The target is the Lipoyl-binding domain-containing protein from Enterobacteriaceae.

Target sequence: MAIEINVPDIGADEVEITEIPVKVGDKVEAEQSLITVEGDKASMEVPSPQAGIVKEIKVSVGDKTETGKLIMIFDSADGAAAAAPAQEEKRSRSCCCSSSGRGSERSERA

Starting antibody Fv, numbered sequentially along each chain: VH: EVTLKESGPALVKPTQTLTLTCTFSGFSGSISKMSAGWIRQPPGKALEWLANIFLKDEKVYNPSLKNRLTISKDTSKNQVVLTMTNMDPVDTATYYCAREMVMSFQVWGQGTMVTVSS VL: DIQMTQSPSSLSASVGDRVTITCLASEDIGTSLAWYQQKPGKAPKLLIYAADNLRSGVPSRFSGSGSGTDYTLTISSLQPEDFATYYCQQYRYFPMTFGGGTKVEIK

Predicted complex (target, then binder):
Amino acid sequence: MAIEINVPDIGADEVEITEIPVKVGDKVEAEQSLITVEGDKASMEVPSPQAGIVKEIKVSVGDKTETGKLIMIFDSADGAAAAAPAQEEKRSRSCCCSSSGRGSERSERA
Amino acid sequence: EVTLKESGPALVKPTQTLTLTCTFSGFSGSISKMSAGWIRQPPGKALEWLANIFLKDEKVYNPSLKNRLTISKDTSKNQVVLTMTNMDPVDTATYYCAREMVMSFQVWGQGTMVTVSS
Amino acid sequence: DIQMTQSPSSLSASVGDRVTITCLASEDIGTSLAWYQQKPGKAPKLLIYAADNLRSGVPSRFSGSGSGTDYTLTISSLQPEDFATYYCQQYRYFPMTFGGGTKVEIK
Repeated sequence: MAIEINVPDIGADEVEITEIPVKVGDKVEAEQSLITVEGDKASMEVPSPQAGIVKEIKVSVGDKTETGKLIMIFDSADGAAAAAPAQEEKRSRSCCCSSSGRGSERSERA
Repeated sequence: EVTLKESGPALVKPTQTLTLTCTFSGFSGSISKMSAGWIRQPPGKALEWLANIFLKDEKVYNPSLKNRLTISKDTSKNQVVLTMTNMDPVDTATYYCAREMVMSFQVWGQGTMVTVSS
Repeated sequence: DIQMTQSPSSLSASVGDRVTITCLASEDIGTSLAWYQQKPGKAPKLLIYAADNLRSGVPSRFSGSGSGTDYTLTISSLQPEDFATYYCQQYRYFPMTFGGGTKVEIK
């Protein structure tokens, strides 16, 4: 199942893509940098909203982009996304990974 | 994976200059490709943003602190450094560094307590 | 500067309750809003960015909504580990500013 990956709200109107550090076929983790952009305020990394495998890249370095614009398509391959477990401190965390997988739509966008 | 740790804790006297370092670890590579910020929290009070440093060394400061702040990267040590001049007892707070992506703070250090008193 | 006003400043609730926290911006910030959870003695933890984007690893009982000036964090069924203070943060304009916080206590 293909999952559309759009630019999240980046706190700016329009930005230019300056790097794309991933390639088609790459396995991407949630919060991994997908593109680097530069706007009036600063140069920023755009994180992936979820894990997945890059199926298509719809943008190129030098393109202008903005909040909500499509940049990539991931291959979901059936909810490979366990909520990312343990990026917090130690084990006893109360806040658990949520399913961000592809087969999700509601509370788990993307 | 990426983890941050602030230097400290610190006890400083009024008018002295505070220097805090934030050490990034748990990744391969350089913080030259990362953005960071500093946020403080007085005891029992809300969070206050202080400064950010972005990918191309762009620096933005909270103007309420009247040019008392300097933020920089030391890429050789994977550290982000905050300097704050003319410390006053009202600056007593926990100081956090955090990794920033698209203007939100994804990964935070544990925080370091800075006490300003005679 | 954009003032962020959270309400309530505190609330008491029981496990299983639906909890709603509101954040109001003094000017239109679109969807450039994040929510953080902070437990005593710990650093804040990002829950939601872009008003309604749940961070990976955050339980699905958390949700965010709103745009413009009015924003809501909802916990659909409160759990013991959710007793904490919650902060909103706008990131549309510098200086970035936080709300005053909402403390969620056990009833």

All structures and binding effects described here were computed rather than measured.

## Variant 1: light Arg55

Here asparagine in place of light Arg55 sharply lowered predicted binding. In the starting design, this CDR-L2 arginine lay against target Glu31 and formed a salt bridge with it. The variant could not be placed reliably on the target, but a short, neutral amide probably lacked both the reach and the charge for that pairing. The starting sequence remained the working design.

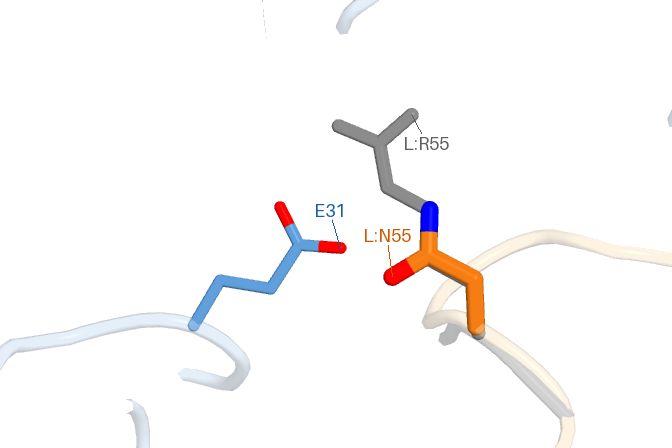
Asparagine (orange) in place of light Arg55 (gray) near target Glu31 (blue), with the variant overlaid on the earlier pose. Only one of the repeated predictions is pictured each time, with dashes for its possible hydrogen bonds; a bond that most other predictions lack is treated as absent in the text.

## Variant 2: heavy Lys56 and light Arg92

With serine in place of heavy Lys56 and glutamine in place of light Arg92, the modelled association deteriorated severely. The CDR-H2 lysine had paired with target Glu38, while the CDR-L3 arginine had paired with target Asp13 and made a backbone hydrogen bond to target Lys41. No trustworthy pose emerged. Losing both positive charges was a plausible cause, though their separate costs were unknown.

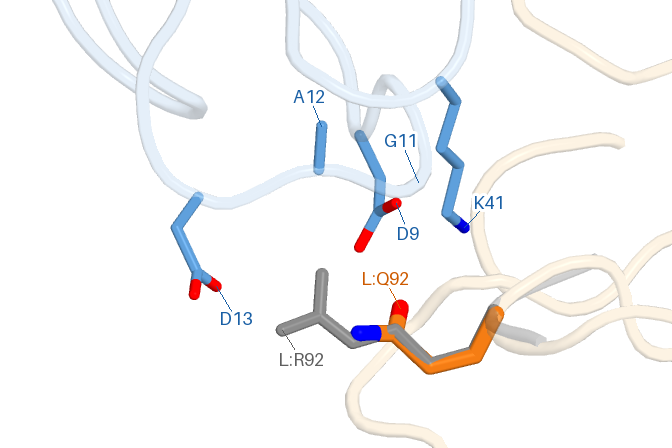
Glutamine in place of light Arg92, overlaid on the earlier pose, with target Asp9, Gly11, Ala12, Asp13 and Lys41.

## Variant 3: heavy Lys56

Introducing arginine in place of heavy Lys56 was predicted to raise binding. The salt bridge to target Glu38 survived, the pose shifted, and the arginine also rested against target Ser43. Its broad guanidinium group may have covered more of this surface while supplying the same charge. The variant became the working design.

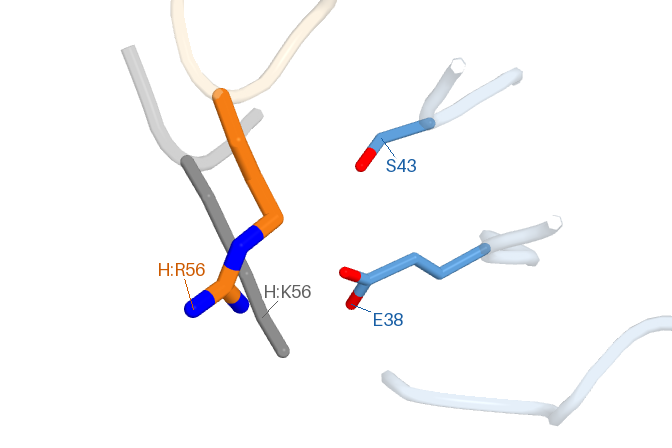
Arginine in place of heavy Lys56, with target Glu38 and Ser43.

## Variant 4: heavy Val102

Within CDR-H3, alanine in place of heavy Val102 increased computed affinity. The valine had touched target Ile10, Val46 and Pro47. Alanine gave up those contacts but kept the hydrogen bond between its backbone and that of target Glu45. The binder moved, and light Tyr91 came against target Ile10, suggesting that a smaller side chain let the neighboring loops settle better. This mutation was carried forward.

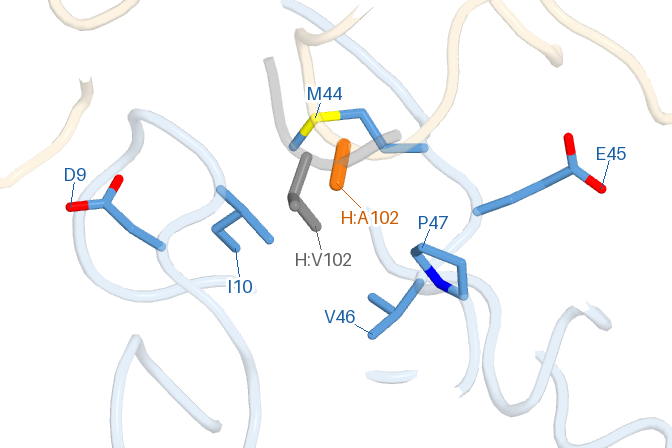
Alanine in place of heavy Val102, with target Asp9, Ile10 and Met44 through Pro47.

## Variant 5: light Ser32

Here lysine in place of light Ser32 greatly lowered predicted binding. The CDR-L1 serine had hydrogen-bonded to target Asp9 through both its backbone and its side chain. Although lysine can pair with aspartate, the variant had no dependable pose. The site may have needed a small hydrogen-bond donor at close range more than a charge on a long side chain. Serine stayed.

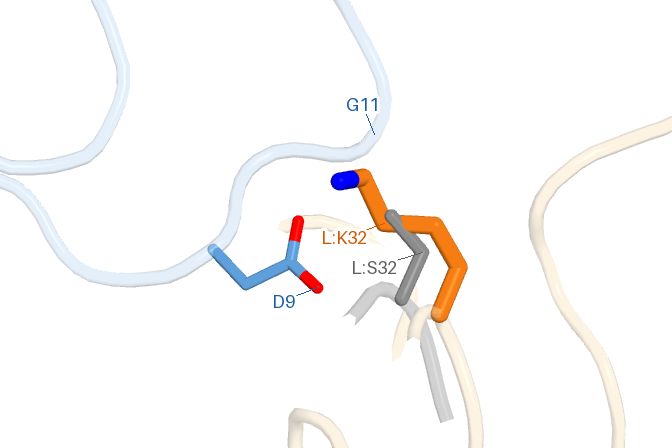
Lysine in place of light Ser32, with target Asp9 and Gly11.

## Variant 6: light Arg55

With glutamine in place of light Arg55, the computed association weakened greatly. Glutamine still lay against target Glu31, but offered a neutral hydrogen bond where there had been a salt bridge. The pose shifted, and light Tyr91 lost contact with target Ile10. Together with the asparagine result, this suggested that the positive charge mattered, since reaching the glutamate was not enough. Arginine was retained.

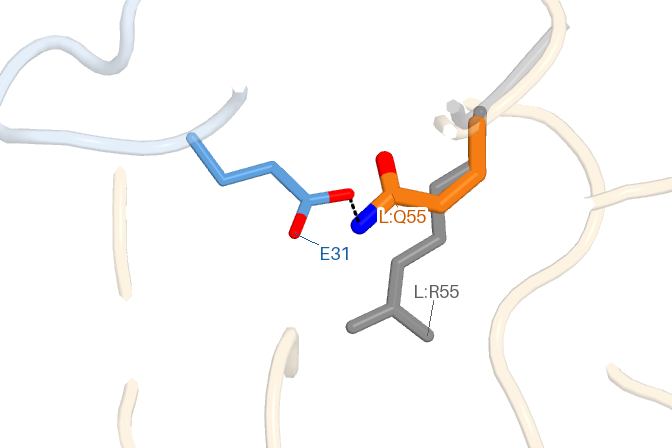
Glutamine in place of light Arg55, with target Glu31.

## Variant 7: light Leu54

Introducing isoleucine in place of light Leu54 left predicted binding about the same. This CDR-L2 leucine had only grazed target Gln87, and isoleucine made no lasting contact. Elsewhere, heavy Arg56 gained packing against target Glu38 without evident benefit. Exchanging similar hydrophobic residues at the edge of the interface apparently mattered little, and the mutation was not kept.

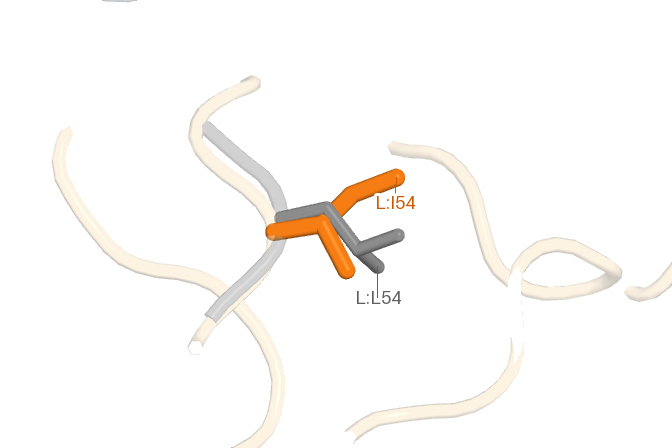
Isoleucine in place of light Leu54, with no target residue near enough to draw.

## Variant 8: heavy Val60

Within CDR-H2, glutamate in place of heavy Val60 increased predicted affinity. Neither the small hydrophobic residue nor its acidic replacement touched the target consistently. The pose shifted, but the contacts did not explain the gain. Heavy Glu60 joined heavy Arg56 and Ala102 in the working design.

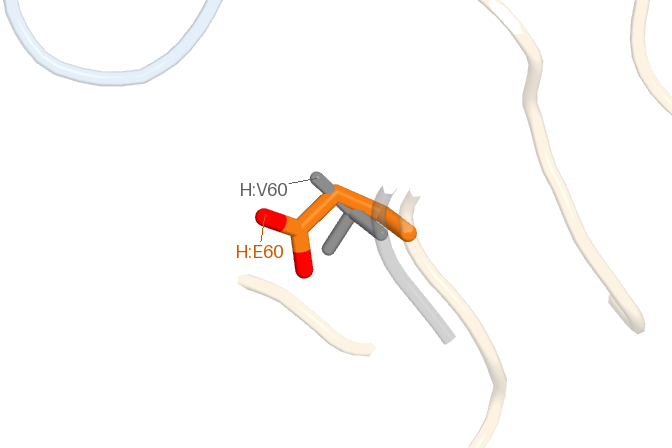
Glutamate in place of heavy Val60, with no target residue close enough to show.

## Variant 9: heavy Arg56 and Gln106

Here lysine in place of heavy Arg56, together with histidine in place of heavy Gln106, raised modelled binding. The restored lysine kept the salt bridge to target Glu38 and still touched target Ser43, though without arginine's hydrogen bond to it. In CDR-H3, histidine retained glutamine's contact with target Glu31 and added a hydrogen bond. Heavy Leu55 also gained a backbone-to-backbone hydrogen bond with target Ser43.

Because arginine had earlier outperformed lysine, its advantage either depended on context or was outweighed here. Neither mutation was tested alone in this background, and both were carried forward.

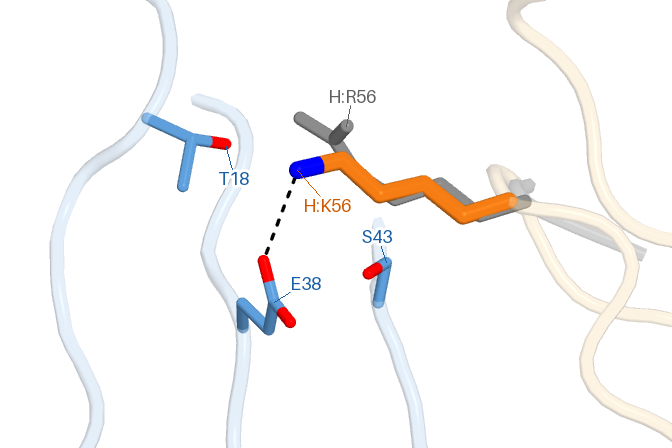
Lysine in place of heavy Arg56, with target Thr18, Glu38 and Ser43.

## Variant 10: light Ala50

With glycine in place of light Ala50, the predicted association seemed to hold. The CDR-L2 alanine had rested on target Asp9, which glycine, lacking the methyl group, only brushed. Light Tyr91 also lost its packing against target Ile10, so neither contact appeared essential. The working design kept alanine.

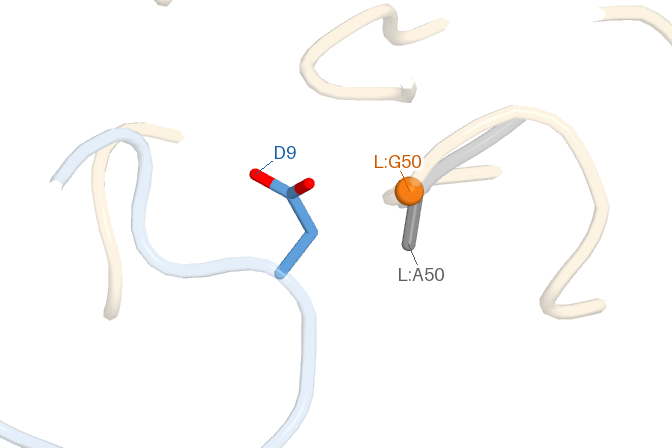
Glycine in place of light Ala50, with target Asp9.

## Variant 11: heavy Lys56 and light Ser32

Introducing asparagine in place of heavy Lys56 and leucine in place of light Ser32 was predicted to lower binding steeply. Asparagine lost the salt bridge to target Glu38 and scarcely reached target Ser43. Leucine lay against target Gly11, without serine's hydrogen bonds to target Asp9. As the pose shifted, heavy Leu55 and Glu58 also lost hydrogen bonds to target Ser43. The loss of polar contacts on both chains probably explained the decline, and the pair was dropped.

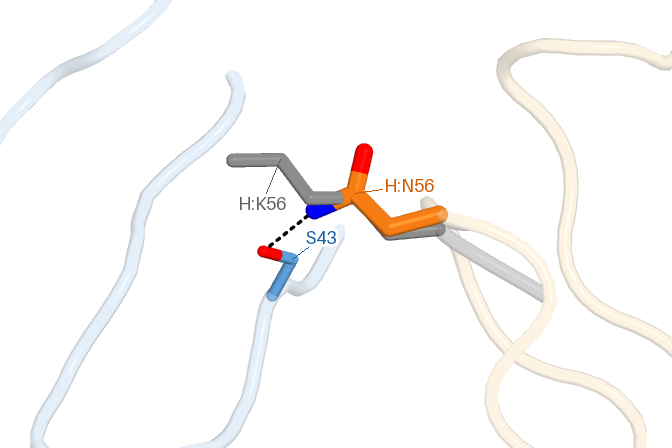
Asparagine in place of heavy Lys56 near target Ser43, with the earlier binder overlaid on the new pose.

## Variant 12: light Ser32 and Arg92

Within the light chain, asparagine in place of Ser32 and serine in place of Arg92 greatly decreased computed affinity. Light Ser32 had hydrogen-bonded to target Asp9, while light Arg92 had touched target Gly11 and paired with target Asp13. No reliable pose was obtained. Keeping both positions polar was apparently insufficient, though the loss could not be assigned to either mutation.

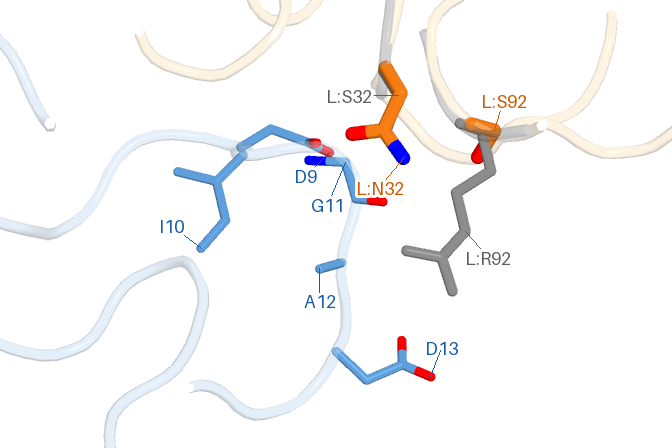
Asparagine in place of light Ser32 and serine in place of light Arg92, overlaid on the earlier pose, with target Asp9 through Asp13.

## Variant 13: light Arg92

Here tyrosine in place of light Arg92 lowered predicted binding. The salt bridge to target Asp13 disappeared, and tyrosine made only glancing contact with target Gly11. In the shifted pose, light Tyr91 also stopped packing against target Asp9. This single mutation showed that the arginine contributed in the model, most likely through a charge that an aromatic ring could not replace.

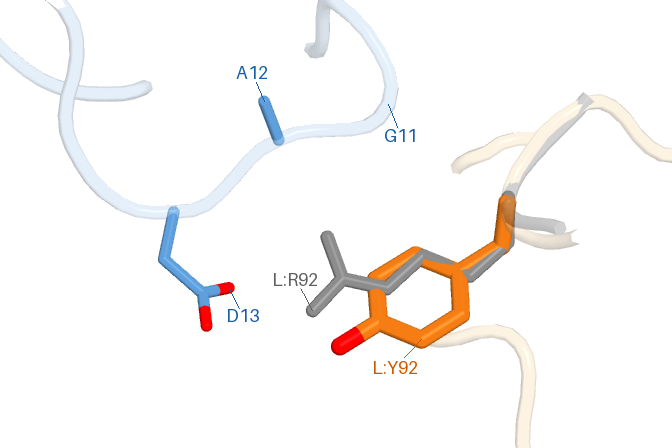
Tyrosine in place of light Arg92, with target Gly11, Ala12 and Asp13.

## Variant 14: heavy Leu55

With arginine in place of heavy Leu55, the modelled association deteriorated. The CDR-H2 leucine had sat against target Thr36, Ser43, Met44 and Glu45. Arginine kept much of that packing and formed salt bridges with target Glu19 and Glu45. However, the pose moved, the backbone hydrogen bond to target Ser43 was lost, and heavy Glu58 no longer packed against that serine. A close fit on these strands seemed to matter more than extra charge pairs, and leucine stayed.

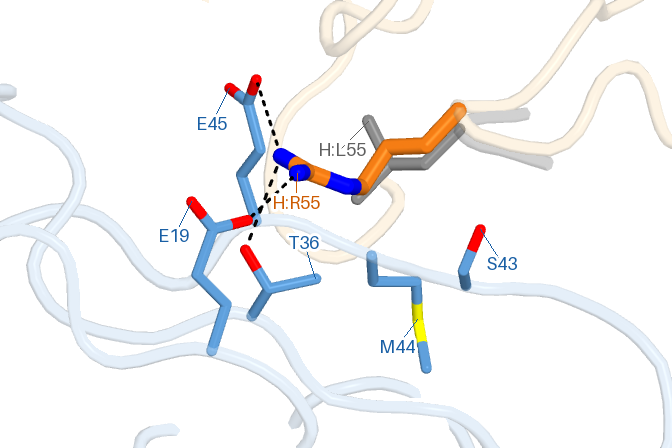
Arginine in place of heavy Leu55, with target Glu19, Thr36, Ser43, Met44 and Glu45.

## Variant 15: light Tyr91

Introducing alanine in place of light Tyr91 reduced expected binding. The CDR-L3 tyrosine had lain along target Asp9, Ile10 and Gly11 and hydrogen-bonded to the aspartate's backbone. Alanine made only a backbone hydrogen bond to target Lys41, which apparently could not compensate for the ring's coverage of the loop. Tyrosine was retained.

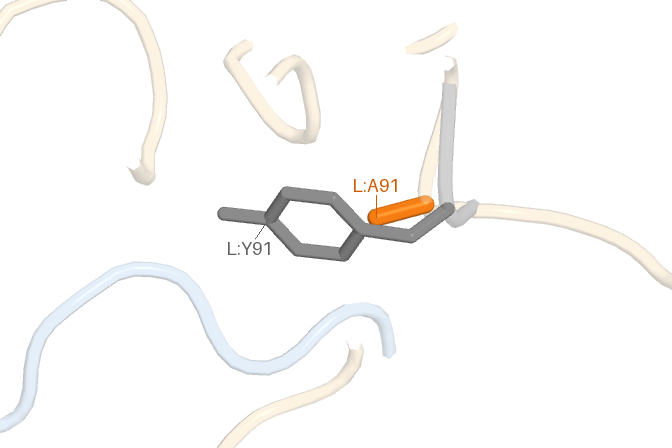
Alanine in place of light Tyr91, with the earlier binder overlaid on the new pose and no target residue near enough to draw.

## Variant 16: heavy Lys33 and Ala102

Within the heavy chain, asparagine in place of Lys33 and isoleucine in place of Ala102 sharply decreased predicted affinity. In CDR-H1, a salt bridge to target Glu19 gave way to a faint contact with target Glu45. Isoleucine kept the backbone bond to target Glu45 and added packing against target Pro8, Ile10, Val46 and Pro47.

Light Thr31 gained contacts with target Asp9, but light Tyr91 lost its packing there, and heavy Leu55 lost its backbone bond to target Ser43. The missing charge, the added bulk or both may have been responsible. Neither mutation was kept.

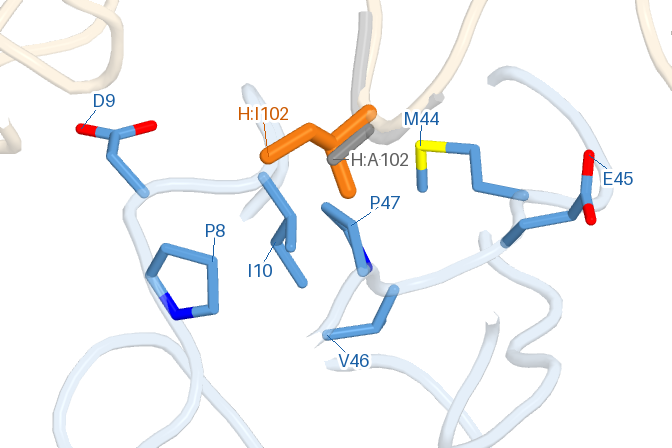
Isoleucine in place of heavy Ala102, with target Pro8 through Ile10 and Met44 through Pro47.

## Variant 17: light Ser32 and Arg92

Here aspartate in place of light Ser32 and glutamate in place of light Arg92 lowered computed binding drastically. The original residues had engaged target Asp9 and Asp13, respectively, so both mutations put a negative charge at a position facing an acid. Repulsion was a likely cause, although there was no credible pose in which to examine it.

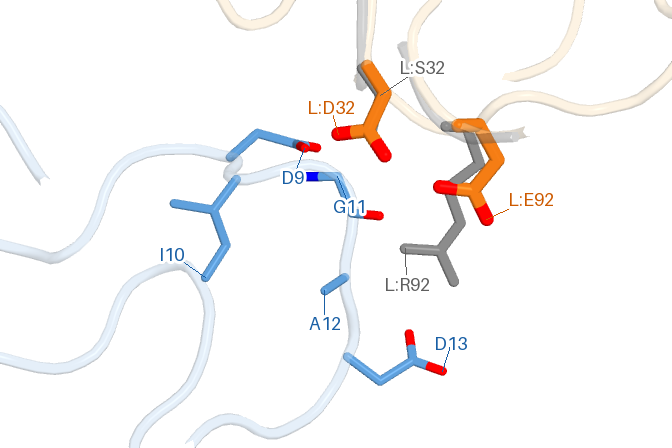
Aspartate in place of light Ser32 and glutamate in place of light Arg92, overlaid on the earlier pose, with target Asp9 through Asp13.

## Variant 18: light Tyr49

With glutamate in place of light Tyr49, the predicted association weakened. This framework tyrosine had rested against target Pro8, which glutamate hardly reached. Aromatic rings pack well against proline, and a flexible acid was probably a poor substitute beside an already acidic surface. The working design was unchanged.

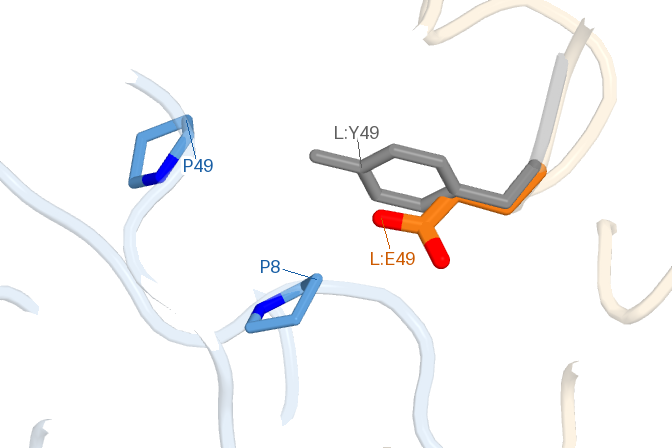
Glutamate in place of light Tyr49, with target Pro8 and Pro49.

## What the predictions favor

The best design was variant 9, which ranked far above the start in predicted binding and had a confidently modelled interface. It carried glutamate in place of heavy Val60, alanine in place of heavy Val102 and histidine in place of heavy Gln106.

Final sequence: VH: EVTLKESGPALVKPTQTLTLTCTFSGFSGSISKMSAGWIRQPPGKALEWLANIFLKDEKEYNPSLKNRLTISKDTSKNQVVLTMTNMDPVDTATYYCAREMAMSFHVWGQGTMVTVSS VL: DIQMTQSPSSLSASVGDRVTITCLASEDIGTSLAWYQQKPGKAPKLLIYAADNLRSGVPSRFSGSGSGTDYTLTISSLQPEDFATYYCQQYRYFPMTFGGGTKVEIK

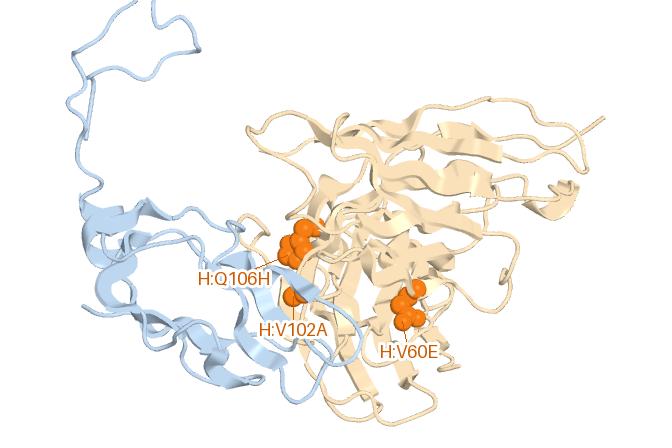
The final complex, with the target pale blue, the binder pale orange and the side chains that differ from the start as orange spheres.

The predictions favored positive side chains matched to particular target acids. The clearest cases were light Arg55 at target Glu31 and light Arg92 at target Asp13. Lysine or arginine at heavy 56 served target Glu38, and heavy Lys33 served target Glu19, although these charges were removed only in paired mutations.

Along the target loop from Pro8 to Gly11, the models preferred a small hydrogen-bonding serine at light 32 and tyrosines at light 49 and 91. Against the target's strands, they preferred leucine at heavy 55 and a small alanine at heavy 102, both making backbone hydrogen bonds. Heavy His106 offered a further hydrogen bond to target Glu31, though its effect was never isolated, and heavy Glu60 helped without steady contact.

The predictions argued against neutralizing the salt bridges, replacing the tyrosines, enlarging light 32 or heavy 102, and placing acids opposite the target's acidic loop. They also gave no support to extra charge or packing that came at the expense of the backbone pairing between heavy Leu55 and target Ser43.